Student: The target here is the MEDS domain-containing protein from a Nitrospirota bacterium. The site poses a mixed problem: tyrosine, phenylalanine and histidine side chains offer broad, greasy faces, but acidic groups sit close by. A binder has to cover the rings without leaving charges badly matched. I have the two starting sequences.

Target: MALFRVKYLRFMSLTCDTRPQGRHEIVISESLSTKEAHKALFCFDDEAYQIAGEGLFSALRQSASEGALKIHISGGWEWMLCLALWKEGRPAREEVFSLLKTLGLSDDDLRPFTSPDCNDIFHYLCYGQRFDVFRRLCTKAKRVSETKIIHTGSIRINCHLVAEETGQIVASSL
Starting nanobody: QVQLQESGGGLVQAGGSLRLSCAASGNTSSIYDIGWYRQAPGKEREFVAAILKKGTTFYADSVKGRFTISRDNAKNTVYLQMNSLKPEDTAVYYCASDLNRYWGQGTQVTVSS

Predicted starting complex, target first:
């Protein structure tokens, strides 16, 4: 069993063939790896996926303008931070720390981490089994995205955090 | 690409000590974590200890106070100092990096009574 896998998400995908999918339900993925992580659990047809790379916000805006009703976002640590902070480009370390404190990290948790990319914090949370923080981050990313995206109707957004090292979803918004 | 090689396993009497080494090679500048796992015969592989790039450590409850993980950045090597060894510590010990993306081949540790 993979140390960093969220068993709850795997239970949700036990019968892939019965999961509903309409043409207005799409997945914006960061890479082939994050696409495959989502597809392994949700089993959407390939036509539902687009790989956006560094174009997260432009892909999100374009999908909304084209009439998407439900958007899955499948990406890594930086993508979820960018969504939760609604920040195009890498968020400043201080913004990330402020966000993470609202999600349950203490000053003691954060004190050792001085790197601007904050990727070492992601590994820290994995080894600490802080999947509660990952779930809260995905939920924050969902809520902010649903509020900020400019559209003429209601769009539901589901965020999925992938550990790109393992190619596995470690948390989702629900 | 990262390659990991364990060494330092062997036979030791209960109460004794061993030091395991995990030597990393390849693209080592991108390694954020190295951990130790063990697998006893007939059991699942279990977490033992990990050390992060900045020196933060994690230990399984069963080894806290007896095992110490450390690193030598100059040699790209992580050590597991195992003290007060018990027969239940008998296992093949593996190192892994990058959230278990890369694994070594394992080294046998046998603790006799």

Tutor: Residues are numbered sequentially along each chain shown, so these are not standard antibody numbers. Structures and outcomes alike are computed, not measured: each change is judged by how a structure prediction model rates the resulting interface. Whether any of these designs really binds is unknown.

Student: Start with F58H and L99Y together. What do the old residues do?

Tutor: In the binder's CDR2, Phe58 packs against target residues Tyr124, Tyr127 and Gly128. In CDR3, Leu99 sits among the target's Phe4, Phe122, His123, Cys126, Tyr127 and Glu165. By the model, the double variant is far less likely to bind, so the starting design remains the parent. Neither new side chain gets a placement the model trusts. Both edits bring polar groups to greasy contacts, which may hurt, but the pair can't be separated.

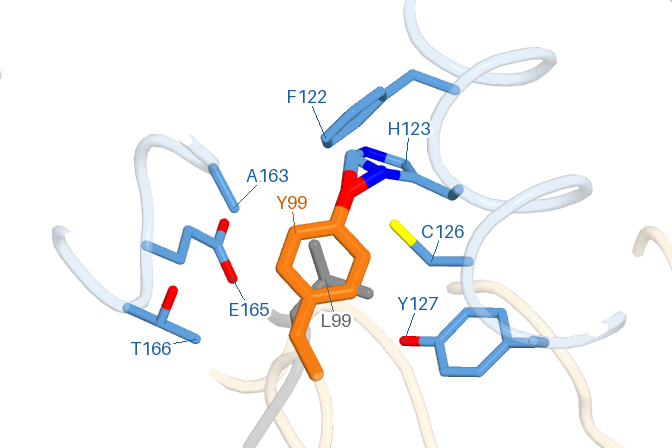
Close-up of L99Y, with the old side chain in gray, the new one in orange and target residues including Phe122, His123, Tyr127 and Glu165 in blue. Only one of the repeated predictions is pictured each time, with dashes for its possible hydrogen bonds; the description keeps to bonds found in a majority of the models.

Student: Next, G35W with F58L. Position 35 is in CDR1, isn't it?

Tutor: Yes, and Gly35 makes only slight contact with the target's Tyr127, while Phe58 covers Tyr124, Tyr127 and Gly128. This variant is also predicted to weaken binding greatly, and the parent is unchanged. The prediction offers no reliable position for either residue. Tryptophan adds great bulk where there was none, and leucine gives up an aromatic ring; either could be responsible.

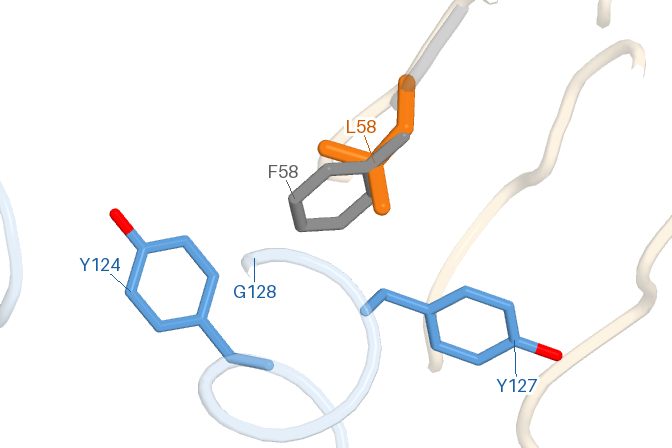
Close-up of F58L, the variant laid onto the earlier design's pose, with target residues Tyr124, Tyr127 and Gly128.

Student: What about D33A combined with L99I? Isoleucine is as greasy as leucine.

Tutor: Asp33, in CDR1, hydrogen-bonds to the target's His123 and Tyr127 and also packs on Tyr127. Leu99 has the same broad set of neighbors as before. The model makes this pair far less likely to bind, and the parent stays. With no dependable pose, there are no new contacts to read. Alanine can't replace aspartate's side-chain hydrogen bonds, a plausible cost, though the leucine-to-isoleucine change may contribute.

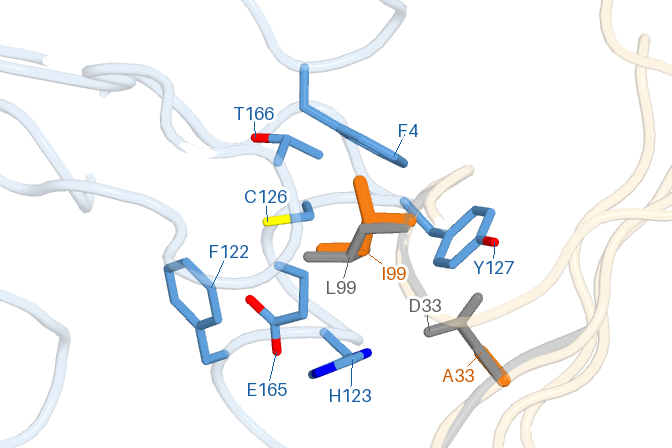
Close-up of L99I and D33A, the variant laid onto the earlier design's pose, with target residues including His123, Cys126, Tyr127 and Glu165.

Student: Then F58M and L99V, which keep both positions nonpolar.

Tutor: They do, and the residues being replaced are the same two: Phe58 on the Tyr124 and Tyr127 side, Leu99 in its pocket of mostly greasy neighbors. Binding is again predicted to weaken by a large margin, leaving the parent as it was. The model can't place the new side chains with confidence. Nonpolar character alone seems not to be enough; the lost ring at 58 and the smaller side chain at 99 are both possible causes.

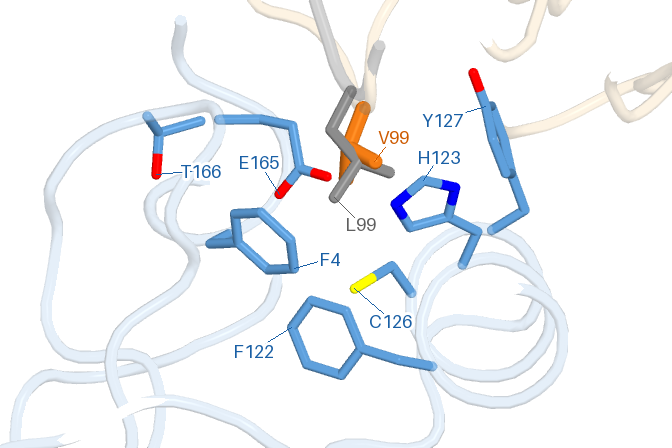
Close-up of L99V, with target residues including Phe4, Phe122, His123 and Tyr127.

Student: Now a single edit, R101D. What is Arg101 touching?

Tutor: This CDR3 residue hydrogen-bonds to the backbone of the target's Glu164 and packs against Glu165. Replacing it leaves a variant far less likely to bind, by the model, and the parent holds. No trustworthy pose emerges for Asp101. Here the edit stands alone, so the loss belongs to it. Charge is the likely reason: a positive side chain beside an acid becomes a negative one.

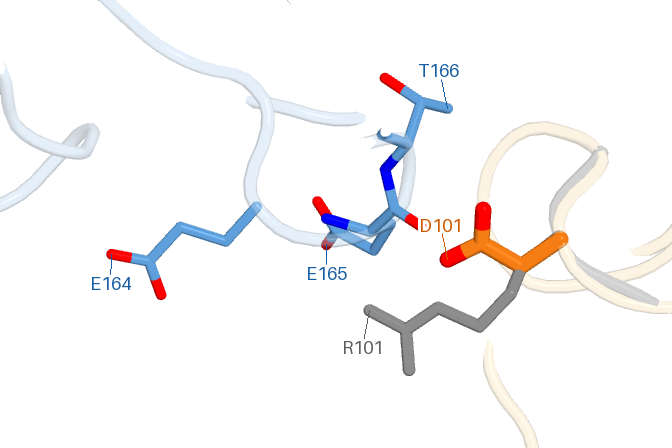
Close-up of R101D, the variant laid onto the earlier design's pose, with target residues Glu164, Glu165 and Thr166.

Student: F58I and L99F come next. Does moving the aromatic ring from CDR2 to CDR3 work?

Tutor: Phe58 starts on Tyr124, Tyr127 and Gly128, and Leu99 on the cluster around His123 and Tyr127. With the two changed, the prediction is much weaker binding, so the parent doesn't move. Once more the modelled interface is too uncertain to supply contacts. A ring at 99 apparently doesn't make up for losing the one at 58, though the bulkier residue at 99 could itself be a problem.

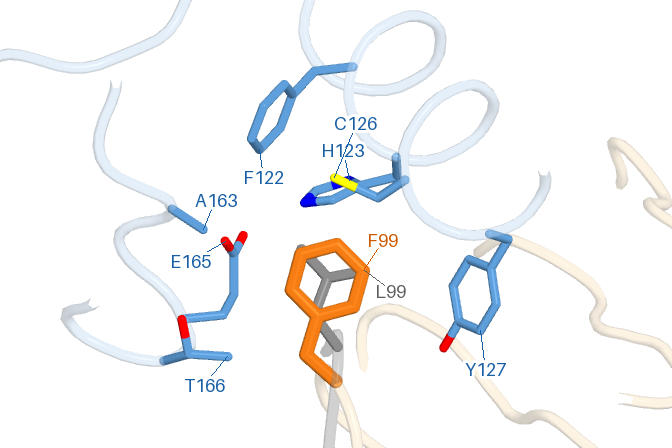
Close-up of L99F, with target residues including Phe122, His123, Tyr127 and Ala163.

Student: Can we see position 99 by itself? Take L99T.

Tutor: That isolates it. Leu99 touches Phe4, Phe122, His123, Cys126, Tyr127 and Glu165, the widest set of contacts in the starting interface. With threonine there, the variant is far less likely to bind by the model, and the parent is kept. Its pose isn't reliable either. Threonine is smaller and more polar, so it probably covers this largely greasy patch less well.

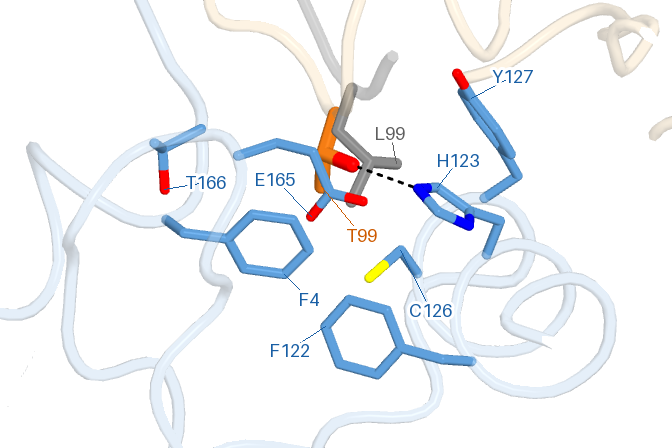
Close-up of L99T, with target residues including Phe4, Phe122, Cys126 and Tyr127.

Student: Y32S and K54S change two larger residues to serine. What is given up?

Tutor: In CDR1, Tyr32 hydrogen-bonds to the target's Asp117 and packs on Asn119, Asp120 and His123. In CDR2, Lys54 hydrogen-bonds to Thr114. The double variant is predicted to strengthen binding, and it becomes the new parent. Ser32 now packs on His123 alone, and Ser54 rests against Phe113. Those contacts are fewer, so they don't explain the gain, and neither serine can be credited separately.

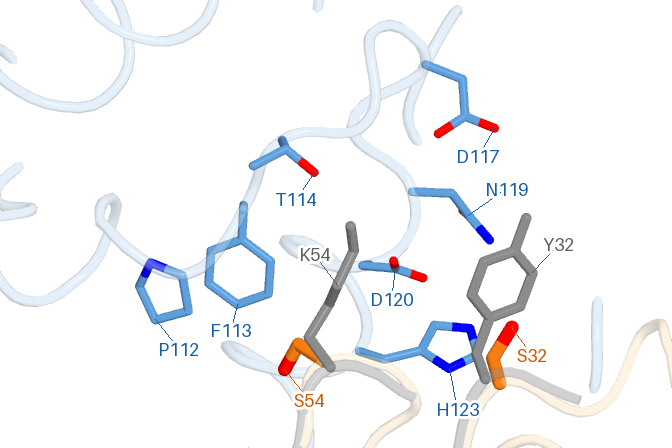
Close-up of Y32S and K54S, with target residues including Phe113, Thr114, Asp117, Asp120 and His123.

Student: With both serines in place, consider D98K. Shouldn't a lysine like being near Glu165?

Tutor: It's a fair guess, since Asp98, in CDR3, only grazes that acidic target residue. Yet the model rates this variant far less likely to bind, and the double-serine parent stays. Lys98 makes only light contact with Glu165 and Thr166, while Ser32 loses its packing on His123 and Arg101 its packing on Glu165. Opposite charges nearby evidently don't secure a good interface here; the lost contacts fit the drop but don't show its cause.

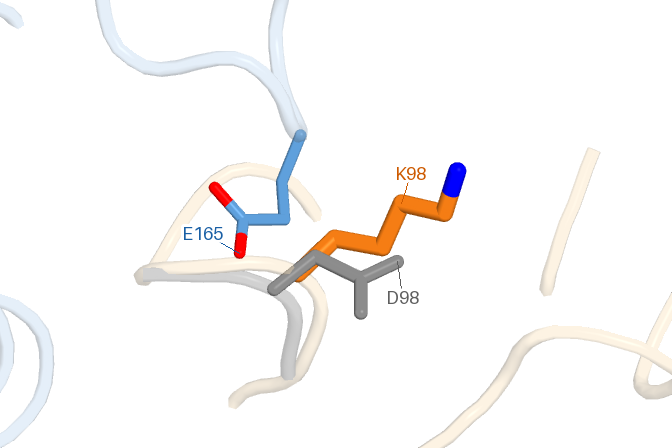
Close-up of D98K, the old binder laid onto the new pose, with target residue Glu165.

Student: And R101W? Arg101 again, but with a large ring this time.

Tutor: In the current parent, Arg101 packs on the target's Glu165. Tryptophan there is predicted to weaken binding severely, so the parent is unchanged. The model finds no convincing placement for Trp101. Like aspartate earlier, tryptophan lacks arginine's positive charge, which likely suits the neighboring acid.

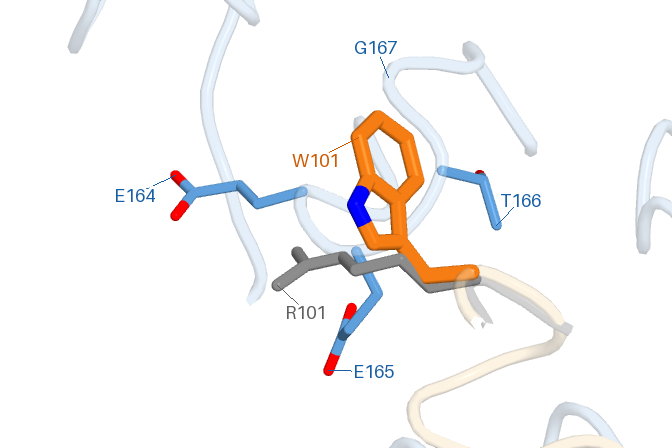
Close-up of R101W, the variant laid onto the earlier design's pose, with target residues Glu164, Glu165, Thr166 and Gly167.

Student: I34L looks like a tiny change in CDR1.

Tutor: Ile34 just brushes the target's Tyr127. The outcome is no real change: the variant is about as likely to bind as the parent, which is therefore retained. Leu34 has no steady contact with the target. Elsewhere, Ser32 gains a hydrogen bond to His123 and Phe58 loses its packing on Gly128. Two greasy side chains of similar size at a marginal position would be expected to behave alike.

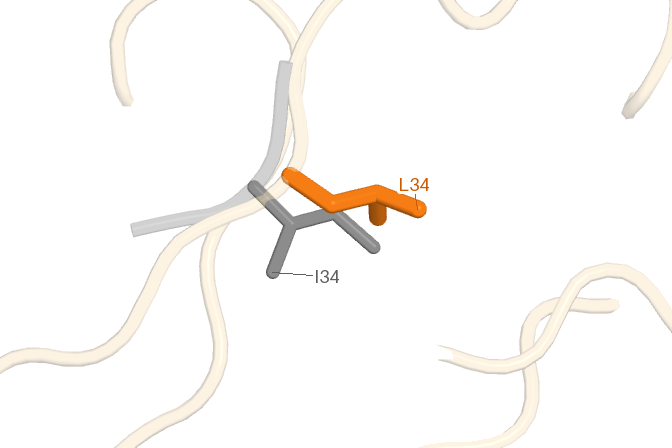
Close-up of I34L, where no target residue is close enough to be drawn.

Student: T56I, then. What does Thr56 contribute?

Tutor: It sits in CDR2 and packs on the target's Tyr124. With isoleucine, the variant is more likely to bind, by the model, and it replaces the parent. Ile56 reaches Pro112 and Phe113 as well as Tyr124. There are costs: Ser32 drops its contact with His123, and Asp98 now lies close to Glu165, two like charges. The larger, greasier side chain probably covers these nonpolar neighbors better.

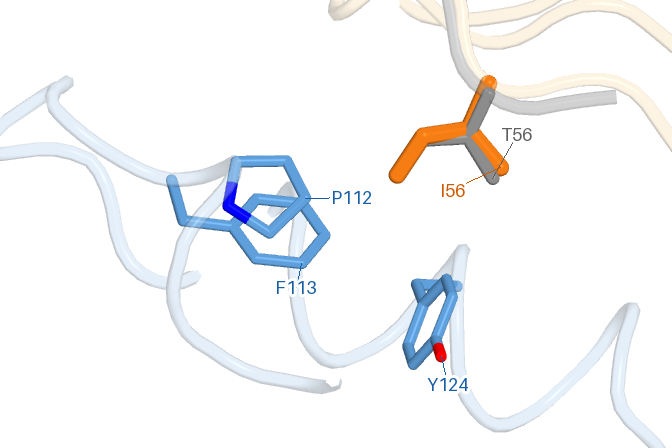
Close-up of T56I, with target residues Pro112, Phe113 and Tyr124.

Student: On that parent, N100L and R101L put two more leucines into CDR3.

Tutor: Asn100 only skims the target's Leu3 and Tyr127, and Arg101 packs on Glu165. Together the edits are predicted to weaken binding, clearly but less drastically than the other changes at 101. The parent with Ile56 stays. Leu100 packs on Leu3 and Phe4, Leu101 still packs on Glu165, and the Asp98–Glu165 clash of charges is relieved. Despite those gains, losing arginine's positive charge beside an acid may cost more, though Leu100 isn't cleared.

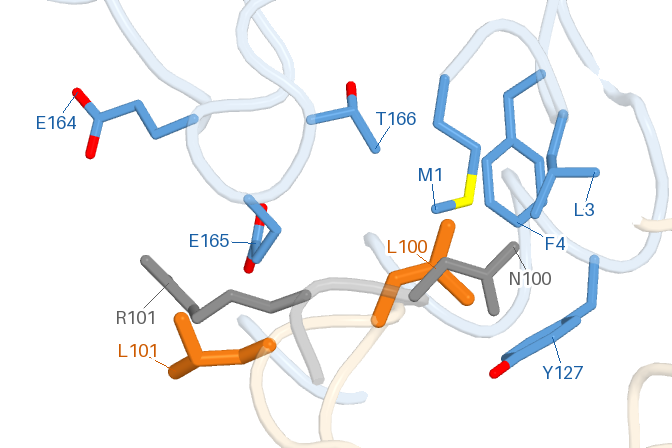
Close-up of N100L and R101L, with target residues including Leu3, Phe4, Tyr127 and Glu165.

Student: What of L52M with L99E?

Tutor: Leu52, in CDR2, packs on the target's Tyr124 and Tyr127; Leu99 still has its wide, mostly greasy surroundings. The pair makes binding far less likely, by the model, and the parent is kept. Neither replacement is placed with any certainty. A negative charge at 99, among rings and near Glu165, is the more obvious suspect, but methionine's share is unknown.

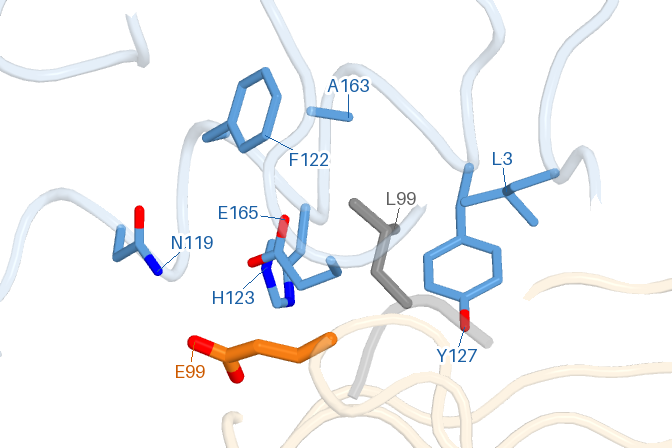
Close-up of L99E, the variant laid onto the earlier design's pose, with target residues including Phe122, His123, Tyr127 and Glu165.

Student: Leucine at 100 returns in I34A with N100L, this time with Arg101 intact.

Tutor: In the parent, Ile34 has no steady target contact, and Asn100 lightly touches Leu3 and Tyr127. This combination is predicted to strengthen binding, so it becomes the parent. The whole pose shifts. Leu100 packs on Tyr127 and Phe131, Ala34 just grazes Tyr127, and framework residue Tyr37 gains a hydrogen bond to Tyr127's backbone and packing on Gln129. Asp33 adds a backbone hydrogen bond to Tyr127. In exchange, Leu52 and Phe58 let go of Tyr127, and Ile56 of Tyr124. Greasy Leu100 against two rings is a likely help, but alanine's part isn't isolated.

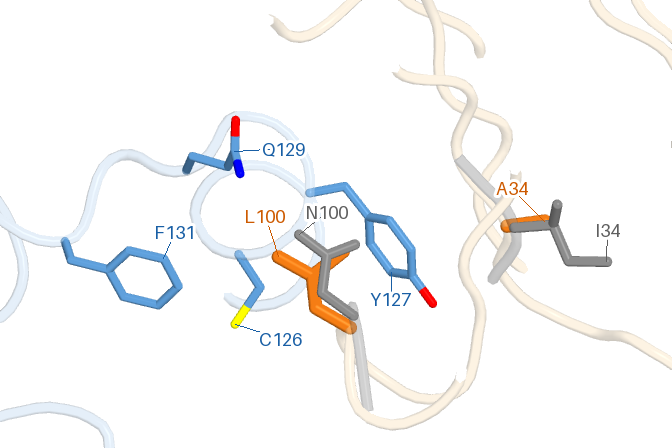
Close-up of N100L and I34A, the old binder laid onto the new pose, with target residues Cys126, Tyr127, Gln129 and Phe131.

Student: So which design comes out best overall?

Tutor: That last one, carrying Y32S, I34A, K54S, T56I and N100L. The model makes it far more likely to bind than the starting design, with a confidently predicted interface.

Final nanobody: QVQLQESGGGLVQAGGSLRLSCAASGNTSSISDAGWYRQAPGKEREFVAAILKSGITFYADSVKGRFTISRDNAKNTVYLQMNSLKPEDTAVYYCASDLLRYWGQGTQVTVSS

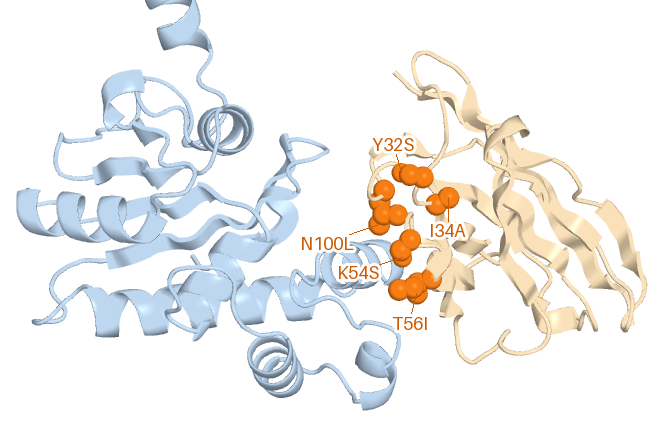
The whole final complex, target in pale blue and binder in pale orange, with side chains that differ from the start shown as orange spheres.

Student: What does this target want from a binder, then?

Tutor: The predictions favor a greasy center around the target's Tyr127. Leu99 is the firmest part: threonine alone costs a great deal, and no other replacement, each made with a second edit, does well. Keep Phe58 too, though its replacements were never tested alone. At 56, a greasy isoleucine suits Pro112 and Phe113, and that gain is isolated. Leucine at 100 looks useful beside Tyr127 and Phe131, provided Arg101 remains, but its credit is shared with Ala34.

Student: And the polar positions?

Tutor: Keep arginine at 101, next to Glu165 and Thr166; aspartate and tryptophan each fail badly in the model on their own. Keep Asp98, since lysine is strongly disfavored, even though simple charge matching would suggest otherwise. Asp33 hydrogen-bonds to His123 and is worth keeping, though its loss was only modelled alongside a change at 99. Small serines at 32 and 54 are favored as a pair, and in the final pose Ser54 hydrogen-bonds to Asp120. Above all, avoid polar or charged replacements at 99, and don't trade away the positive charge at 101 for extra grease.